User: The target is small ribosomal subunit protein bS20, which binds ribosomal RNA in bacteria, and the binder is a nanobody. What is the site like?

Target sequence: MSTKSAEKRERQNEKRRMRNRAAKSAIRTSVKKFKAAIEAGDKATAETTMQRSFKLIDTAANKGILHRNTASRTKSRLHAHFNKMNAASAQ

Starting binder: QVQLQESGGGLVQPGGSLRLSCAASGSVSSIFFEGWYRQPPGKQREWVATITSGGSTFYADSVKGRFAISRDNAKNTVYLQMNDLKPEDTAVYYCNAYANRRSSWGQGTQVTVSS

Predicted starting complex, target first:
């Protein structure tokens, strides 16, 4: 096996690690915006950031960046927050 | 706009079962998620269960393991199968659809669990 093959593999591993970090950071940022919108009672922003968060989480799960169970639990928690706000605003 | 029509409520003994139905019409392709809420006598409306357009389901802790939400896309109808019913489940049950940044609500169907 040539040293050029090992160097290519290491360079691709580093790109993968950076991609995974970026994906997780984007999820954390989007979820933070969602929680802030929930606290502020901003239903429109909460809906938009929840949809964004779901898309990011699903993409990360499909690429193996997140475990399937982690993705499912995270989406469940976000949805529960939105649904509680949705119930309160109906009153 | 989405219009919702609930059915399937009634009087049932503790431990019994009921299946609620919610037929949706109008702009049904824009629905992001659908679900069930309930309003017990003298209390605020509370969330029960949700199903997303992608088929994910979520439940309140008080009903988890006893209730099951499902959807028939061909009929644009969401179901809530309620098993092992308890007096605490007595409420008016409301169907909800979230679409185009707005909630649509049905008229409600009464569920009474009493011996």
């Amino acid at each position: 096996m040539s040293t050029k093959s090992a160097e290519k593999r290491e360079r691709q591993n580093e790109k993968r690690r950076m991609r995974n970090r970026a994906a997780k950071s984007a999820i954390r940022t989007s979820v933070k915006k969602f929680k802030a919108a929930i606290e502020a009672g901003d239903k429109a922003t909460a809906e938009t950031t929840m949809q964004r968060s779901f898309k990011l989480i699903d993409t990360a799960a499909n690429k193996g960046i997140l475990h399937r169970n982690t993705a499912s639990r995270t989406k469940s928690r976000l949805h529960a927050h939105f649904n509680k706000m949705n119930a309160a605003s109906a009153q | 706009q989405v219009q919702l029509q609930e059915s399937g409520g009634g009087l049932v003994q503790p431990g019994g079962s009921l299946r609620l139905s919610c037929a949706a019409s109008g702009s049904v392709s824009s629905i992001f998620f659908e679900g069930w809420y309930r309003q017990p006598p003298g209390k605020q409306r509370e969330w029960v269960a949700t199903i997303t357009s992608g088929g994910s389901t979520f439940y309140a802790d008080s009903v988890k393991g006893r209730f099951a939400i499902s959807r028939d896309n061909a009929k644009n109808t969401v179901y809530l199968q309620m098993n092992d019913l308890k007096p605490e489940d007595t409420a008016v049950y409301y169907c909800n659809a979230y679409a185009n940044r707005r909630s649509s609500w049905g008229q409600g169907t009464q569920v009474t669990v009493s011996s």

Reply: It is a helical surface mixing nonpolar, polar and charged side chains. All structures and binding effects here are computed predictions, not measurements. Numbering runs sequentially along each chain, not by an antibody scheme. Every swap is in the binder, and each mutant is compared with the reference, the best design so far.

User: Say what Thr52Met does to the interaction with the target.

Reply: It tightens the predicted interaction, and this mutant becomes the reference. In CDR2, Thr52 has no steady partner, whereas methionine rests against the target's Phe54. The longer nonpolar side chain probably bridges a gap.

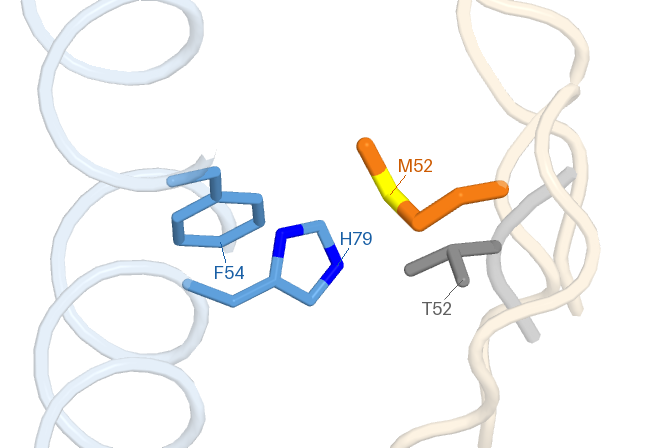
Thr52Met near target Phe54 and His79, with the old side chain gray, the new one orange and target residues blue. Dashes in these pictures mark polar contacts in a single prediction; a bond that most other predictions lack is treated as absent in the text.

User: Does Ser103Asn reduce the binder's affinity?

Reply: Yes, predicted affinity decreases. Either CDR3 residue hydrogen-bonds to the target's Asn86, but the binder's Asn96 loses its own bond there, perhaps crowded by the larger amide.

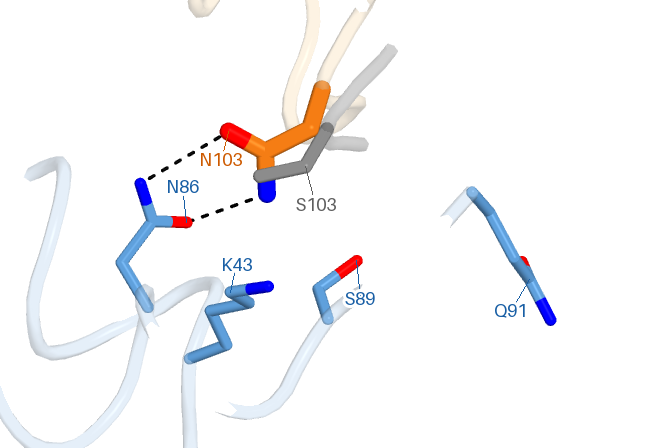
Ser103Asn near target Lys43, Asn86, Ser89 and Gln91.

User: Would Tyr98Ile be worth keeping for binding purposes?

Reply: No, modelled binding declines. Tyr98 in CDR3 spans the target's Glu47 and Phe82, while the shorter isoleucine reaches only Phe82. Binder Ser56 gains a hydrogen bond to target Lys75, but binder Phe33 leaves target His79, and binder Ser103 loses its bond to target Asn86.

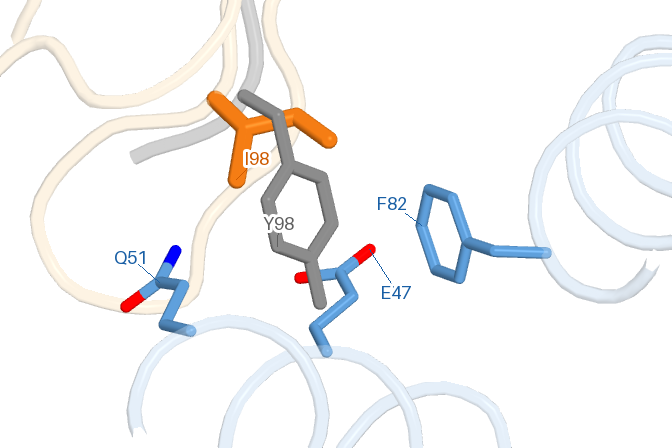
Tyr98Ile near target Glu47, Gln51 and Phe82, with the old binder laid onto the new pose.

User: Would Phe58Arg + Tyr98Lys strengthen the binder's grip?

Reply: No, the predicted grip weakens greatly. Phe58 in CDR2 lies against the target's Phe54, Lys75, Ser76 and His79, and Tyr98 against its Glu47 and Phe82. Positive charges may suit these patches poorly, but the mutant cannot be placed reliably.

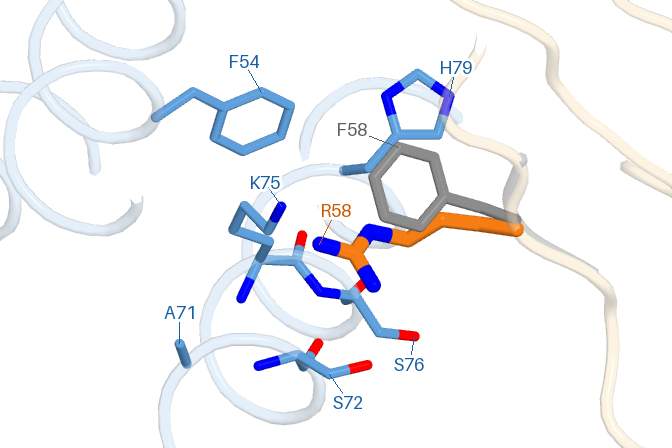
Phe58Arg, laid onto the earlier pose, near target Phe54, Lys75, Ser76 and His79.

User: What does Thr50Glu do to the interaction?

Reply: It loosens the modelled interaction sharply. Thr50 in CDR2 touches and hydrogen-bonds to the target's His79. The mutant's pose is uncertain, though a longer, charged side chain plausibly fits badly there.

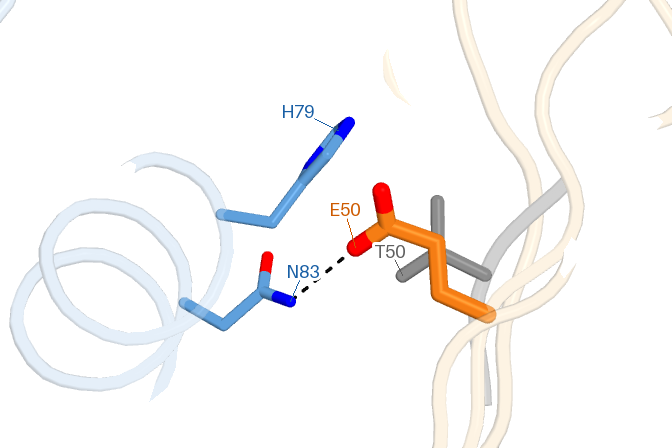
Thr50Glu near target His79 and Asn83.

User: Does Thr50Asn + Phe58Ser reduce affinity?

Reply: Yes, computed affinity drops. Both original residues meet the target's His79, and serine probably cannot replace the ring's broad coverage. No dependable pose emerges, and the swaps' effects cannot be separated here.

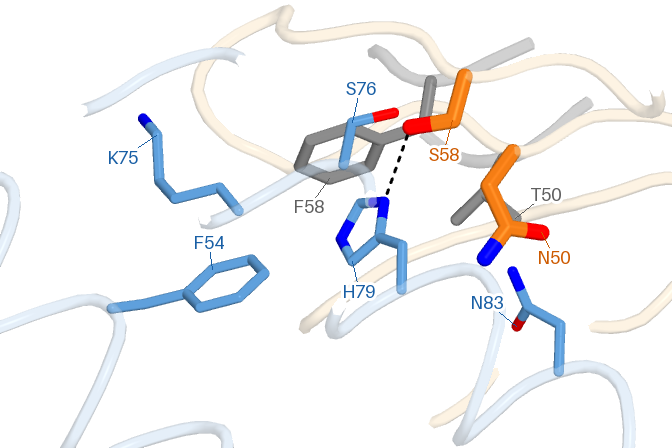
Thr50Asn + Phe58Ser near target Phe54, Lys75 and His79.

User: If Tyr98Val + Ser103Val were adopted, would it be worth keeping?

Reply: No, binding is expected to decline. Valine lacks both tyrosine's reach toward target Glu47 and serine's hydroxyl for target Asn86. Either might matter, but the new contacts are unresolved.

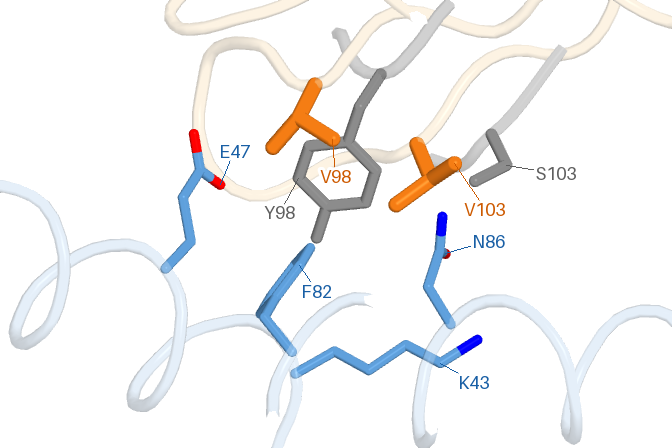
Tyr98Val + Ser103Val near target Glu47, Phe82 and Asn86.

User: Would Ser56Ala strengthen the grip?

Reply: No, predicted binding stays roughly where it was, and the reference keeps serine. Ser56 in CDR2 only grazes the target's Lys75, and alanine has no lasting contact, so the hydroxyl seems to contribute little in this pose.

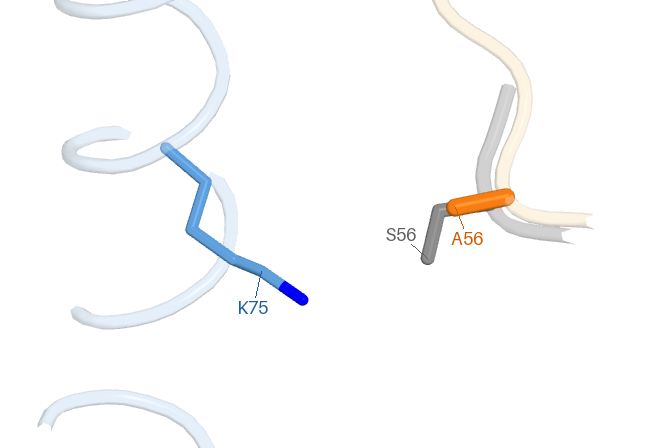
Ser56Ala near target Lys75.

User: Say what Phe58Tyr + Ser103Thr does to the interaction.

Reply: It loosens the predicted interaction. Tyrosine adds a hydroxyl to a ring nestled against target Lys75 and His79, while threonine adds a methyl beside the bond to target Asn86. Without a trustworthy pose, the cause stays open.

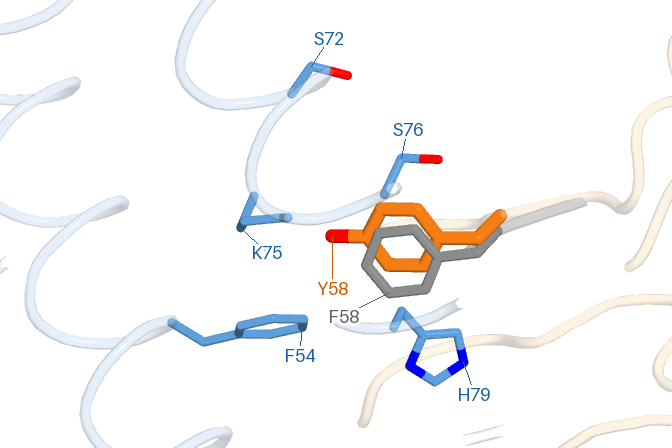
Phe58Tyr near target Phe54, Lys75, Ser76 and His79.

User: Does Phe32Ile + Phe58Leu reduce affinity?

Reply: No, predicted affinity increases, and both swaps enter the reference. In CDR1, Phe32 touches the target's Glu47, Met50 and Gln51, while isoleucine keeps only Gln51. Leu58 retains target Phe54, Lys75 and His79 but drops Ser76, and binder Asn96 loses its bond to target Asn86. These losses do not explain the gain; smaller nonpolar side chains may simply seat better.

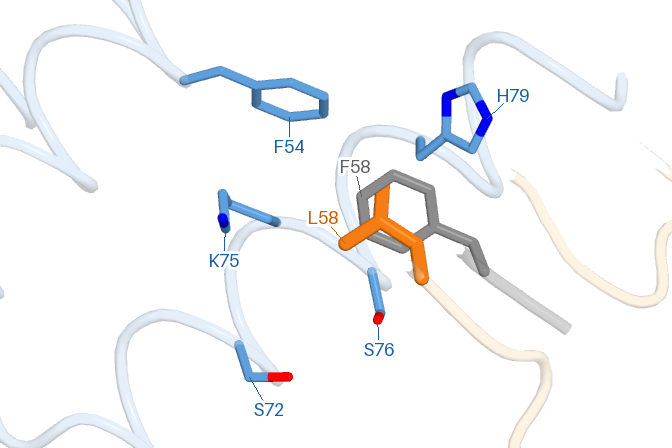
Phe58Leu near target Phe54, Lys75, Ser76 and His79.

User: Would Met52Ile be worth keeping?

Reply: No, modelled binding declines steeply. Isoleucine still meets target Phe54, and binder Phe33 picks up target Met50. However, the binder's framework Tyr37 loses its contacts with target Asn83 and Ala87 and its hydrogen bond to Asn86. Branching near the backbone may alter how the binder sits.

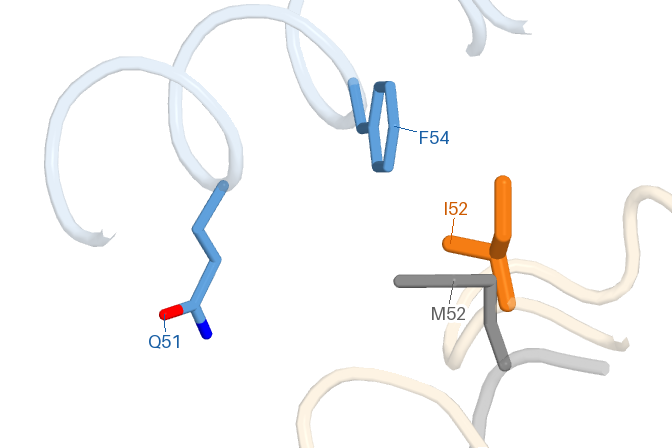
Met52Ile near target Gln51 and Phe54.

User: Would Ser56Ile strengthen the grip?

Reply: No, the computed grip is far weaker. Serine brushes target Lys75, and isoleucine brushes both Lys75 and Asp58. Such light contacts explain little, though nonpolar bulk beside charged groups could hinder their hydration.

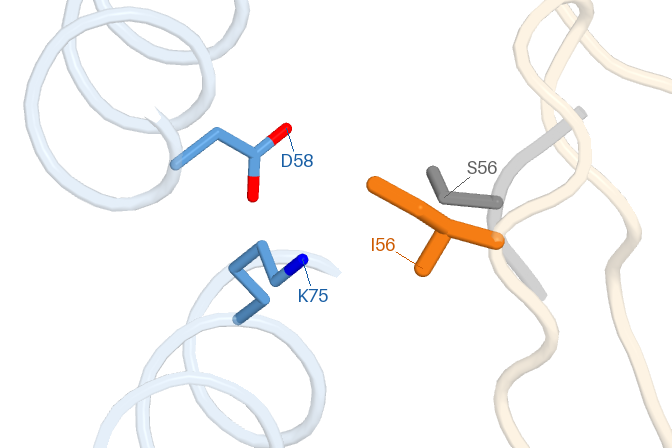
Ser56Ile near target Asp58 and Lys75.

User: What does Phe33Met + Ser53Asn do to the interaction?

Reply: It tightens the predicted interaction, making this the reference. In CDR1, Phe33 contacts target His79 and Phe82, whereas methionine contacts Met50 and Phe82. Position 53 in CDR2, previously unengaged, now grazes target Gln51.

The pose also shifts: binder Met52 adds target Met50 and Gln51, and binder Ser56 meets target Phe54, while binder Tyr37 lets go of target Asn83 and Asn86. Closer CDR2 packing may explain the gain, but neither swap can take sole credit.

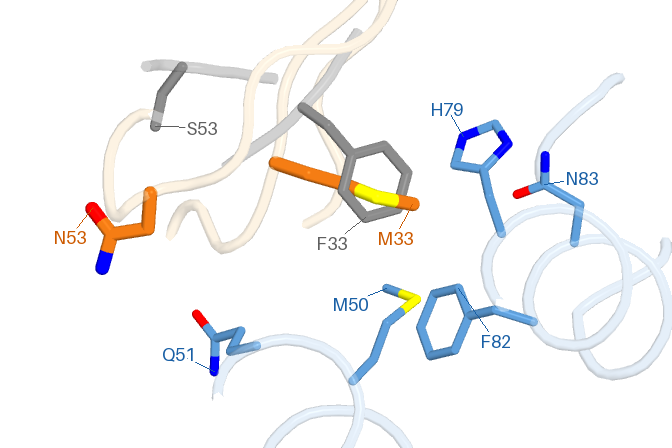
Phe33Met + Ser53Asn near target Met50, Gln51, His79 and Phe82.

User: Does Ser56Thr + Ser103His reduce affinity?

Reply: Yes, expected affinity falls. Threonine preserves serine's contact with target Phe54 and its hydrogen bond to Asp58. His103 trades a faint touch on target Ser89 for packing against Asn86 and Ala88, and binder Arg45 reaches target Ala90. Meanwhile binder Met33 leaves target Met50, binder Met52 leaves target Gln51, and binder Thr57 loses its backbone bond to target Lys75. The added bulk may unsettle these loops.

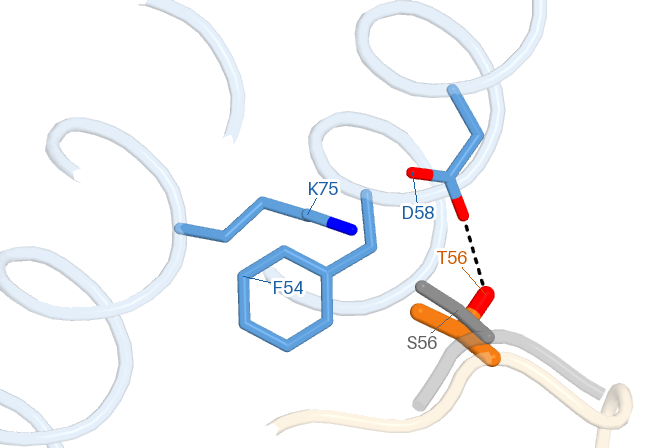
Ser56Thr near target Phe54, Asp58 and Lys75.

User: If Ser56Ala were adopted in this reference, would it be worth keeping?

Reply: No, predicted binding declines sharply. Alanine still touches target Phe54 but cannot hydrogen-bond to Asp58. The same swap is neutral in the earlier pose, which lacks that bond, so the shift appears to have made the hydroxyl important.

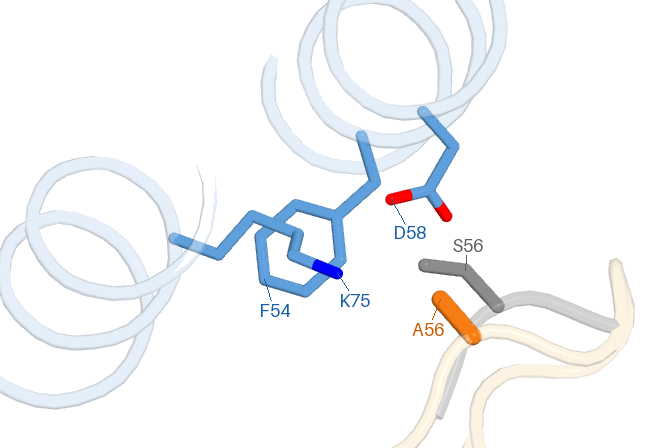
Ser56Ala near target Phe54, Asp58 and Lys75.

User: Would Met33Ile + Met52Thr strengthen the grip?

Reply: No, it weakens the modelled grip. Ile33 keeps target Phe82 and Thr52 keeps target Phe54, but both lose the target's Met50, and Thr52 also loses its Gln51. The shorter, branched side chains apparently lack methionine's reach.

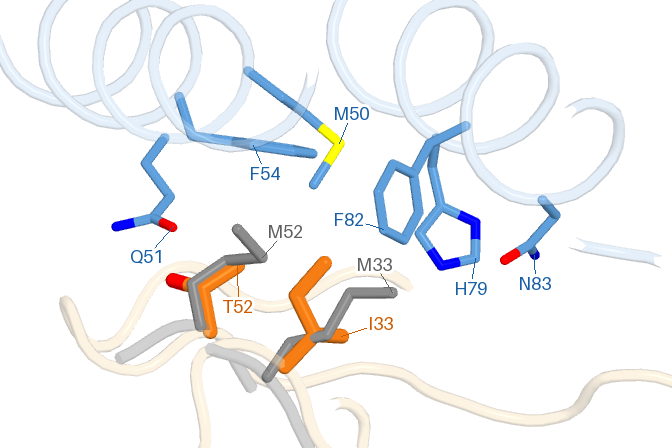
Met33Ile + Met52Thr near target Met50, Gln51, Phe54 and Phe82.

User: Say what Ser103Thr alone does to the interaction.

Reply: It tightens the computed interaction and joins the reference. Serine skims target Ser89, while threonine has no steady partner. Binder Arg101 gains a salt bridge with target Glu47, although binder Met33 leaves target Met50. The benefit may be indirect, through the shape of CDR3.

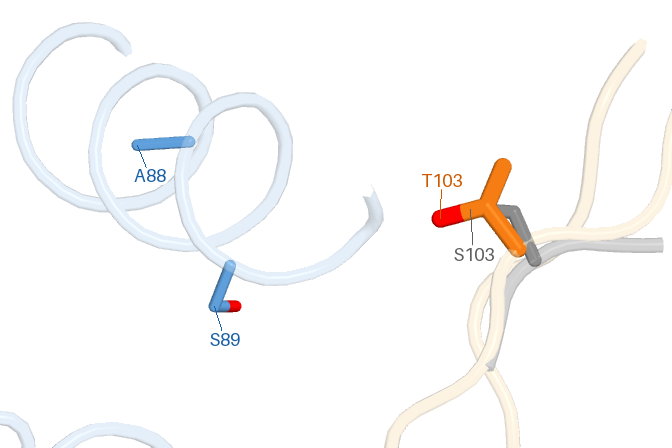
Ser103Thr near target Ala88 and Ser89.

User: Does Leu58Phe reduce affinity?

Reply: Yes, predicted affinity decreases greatly. The ring keeps leucine's partners and adds target Ser76, but hydrogen bonds vanish from the binder's Ser56, Thr57 backbone and Lys64 to the target's Asp58, Lys75 and Ser72, respectively. Its bulk probably pushes these neighbours away.

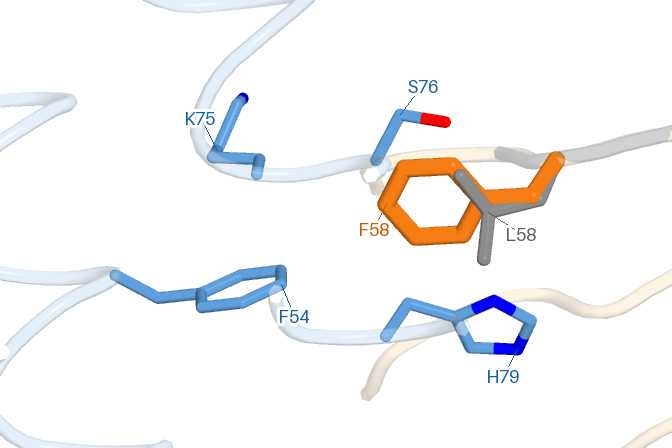
Leu58Phe near target Phe54, Lys75, Ser76 and His79, with the old binder laid onto the new pose.

User: Would Thr50Asn alone be worth keeping?

Reply: No, modelled binding declines heavily. Asparagine still touches target His79 but loses the hydrogen bond, suggesting that threonine's hydroxyl is precisely placed. New contacts from binder Met33 to target Met50 and binder Leu58 to target Ser76 do not compensate.

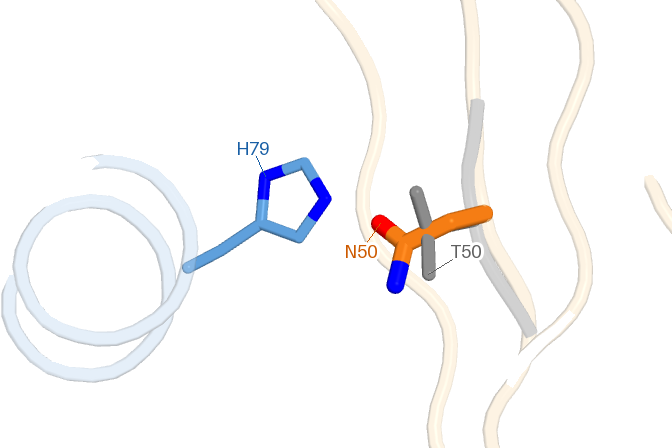
Thr50Asn near target His79.

User: Which design is best overall?

Reply: The one carrying Phe32Ile + Phe33Met + Thr52Met + Ser53Asn + Phe58Leu + Ser103Thr. It is predicted to bind far better than the start, with moderate confidence in its interface.

Final binder: QVQLQESGGGLVQPGGSLRLSCAASGSVSSIIMEGWYRQPPGKQREWVATIMNGGSTLYADSVKGRFAISRDNAKNTVYLQMNDLKPEDTAVYYCNAYANRRTSWGQGTQVTVSS

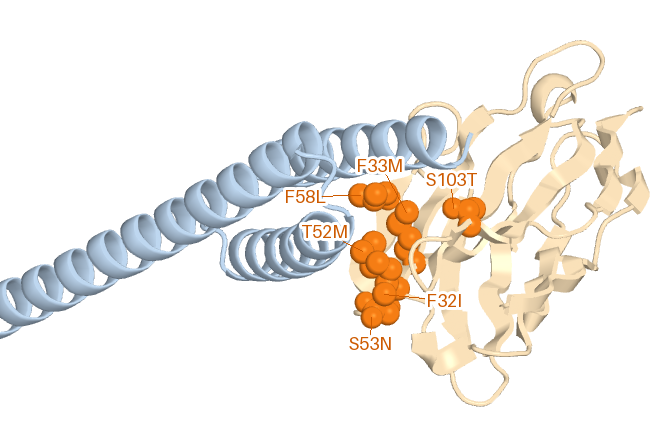
The final complex, with the target pale blue, the binder pale orange and side chains that differ from the start as orange spheres.

User: What does this target want from a binder?

Reply: The predictions favor flexible nonpolar packing surrounded by well-placed hydrogen bonds, much of it from CDR2. They favor a long, unbranched methionine at 52 against target Met50 and Phe54, and leucine at 58 against target Phe54, Lys75 and His79. Small hydroxyl side chains suit the neighbouring spots: Thr50 for target His79 and, in the final pose, Ser56 for target Asp58 and Lys75.

In CDR3, they favor aromatic Tyr98 across target Glu47 and Phe82, with Arg101 pairing with Glu47 and threonine at 103 in an apparently supporting role. Binder Ile32 and Asn53 meet target Gln51, and binder Met33 covers target Phe82, though their individual contributions are not isolated.

The predictions argue against glutamate or asparagine at 50, branched residues at 52, isoleucine at 56 or 98, and asparagine at 103. Once the hydrogen bonds around CDR2 have formed, they also disfavor removing the hydroxyl at 56 or restoring the ring at 58.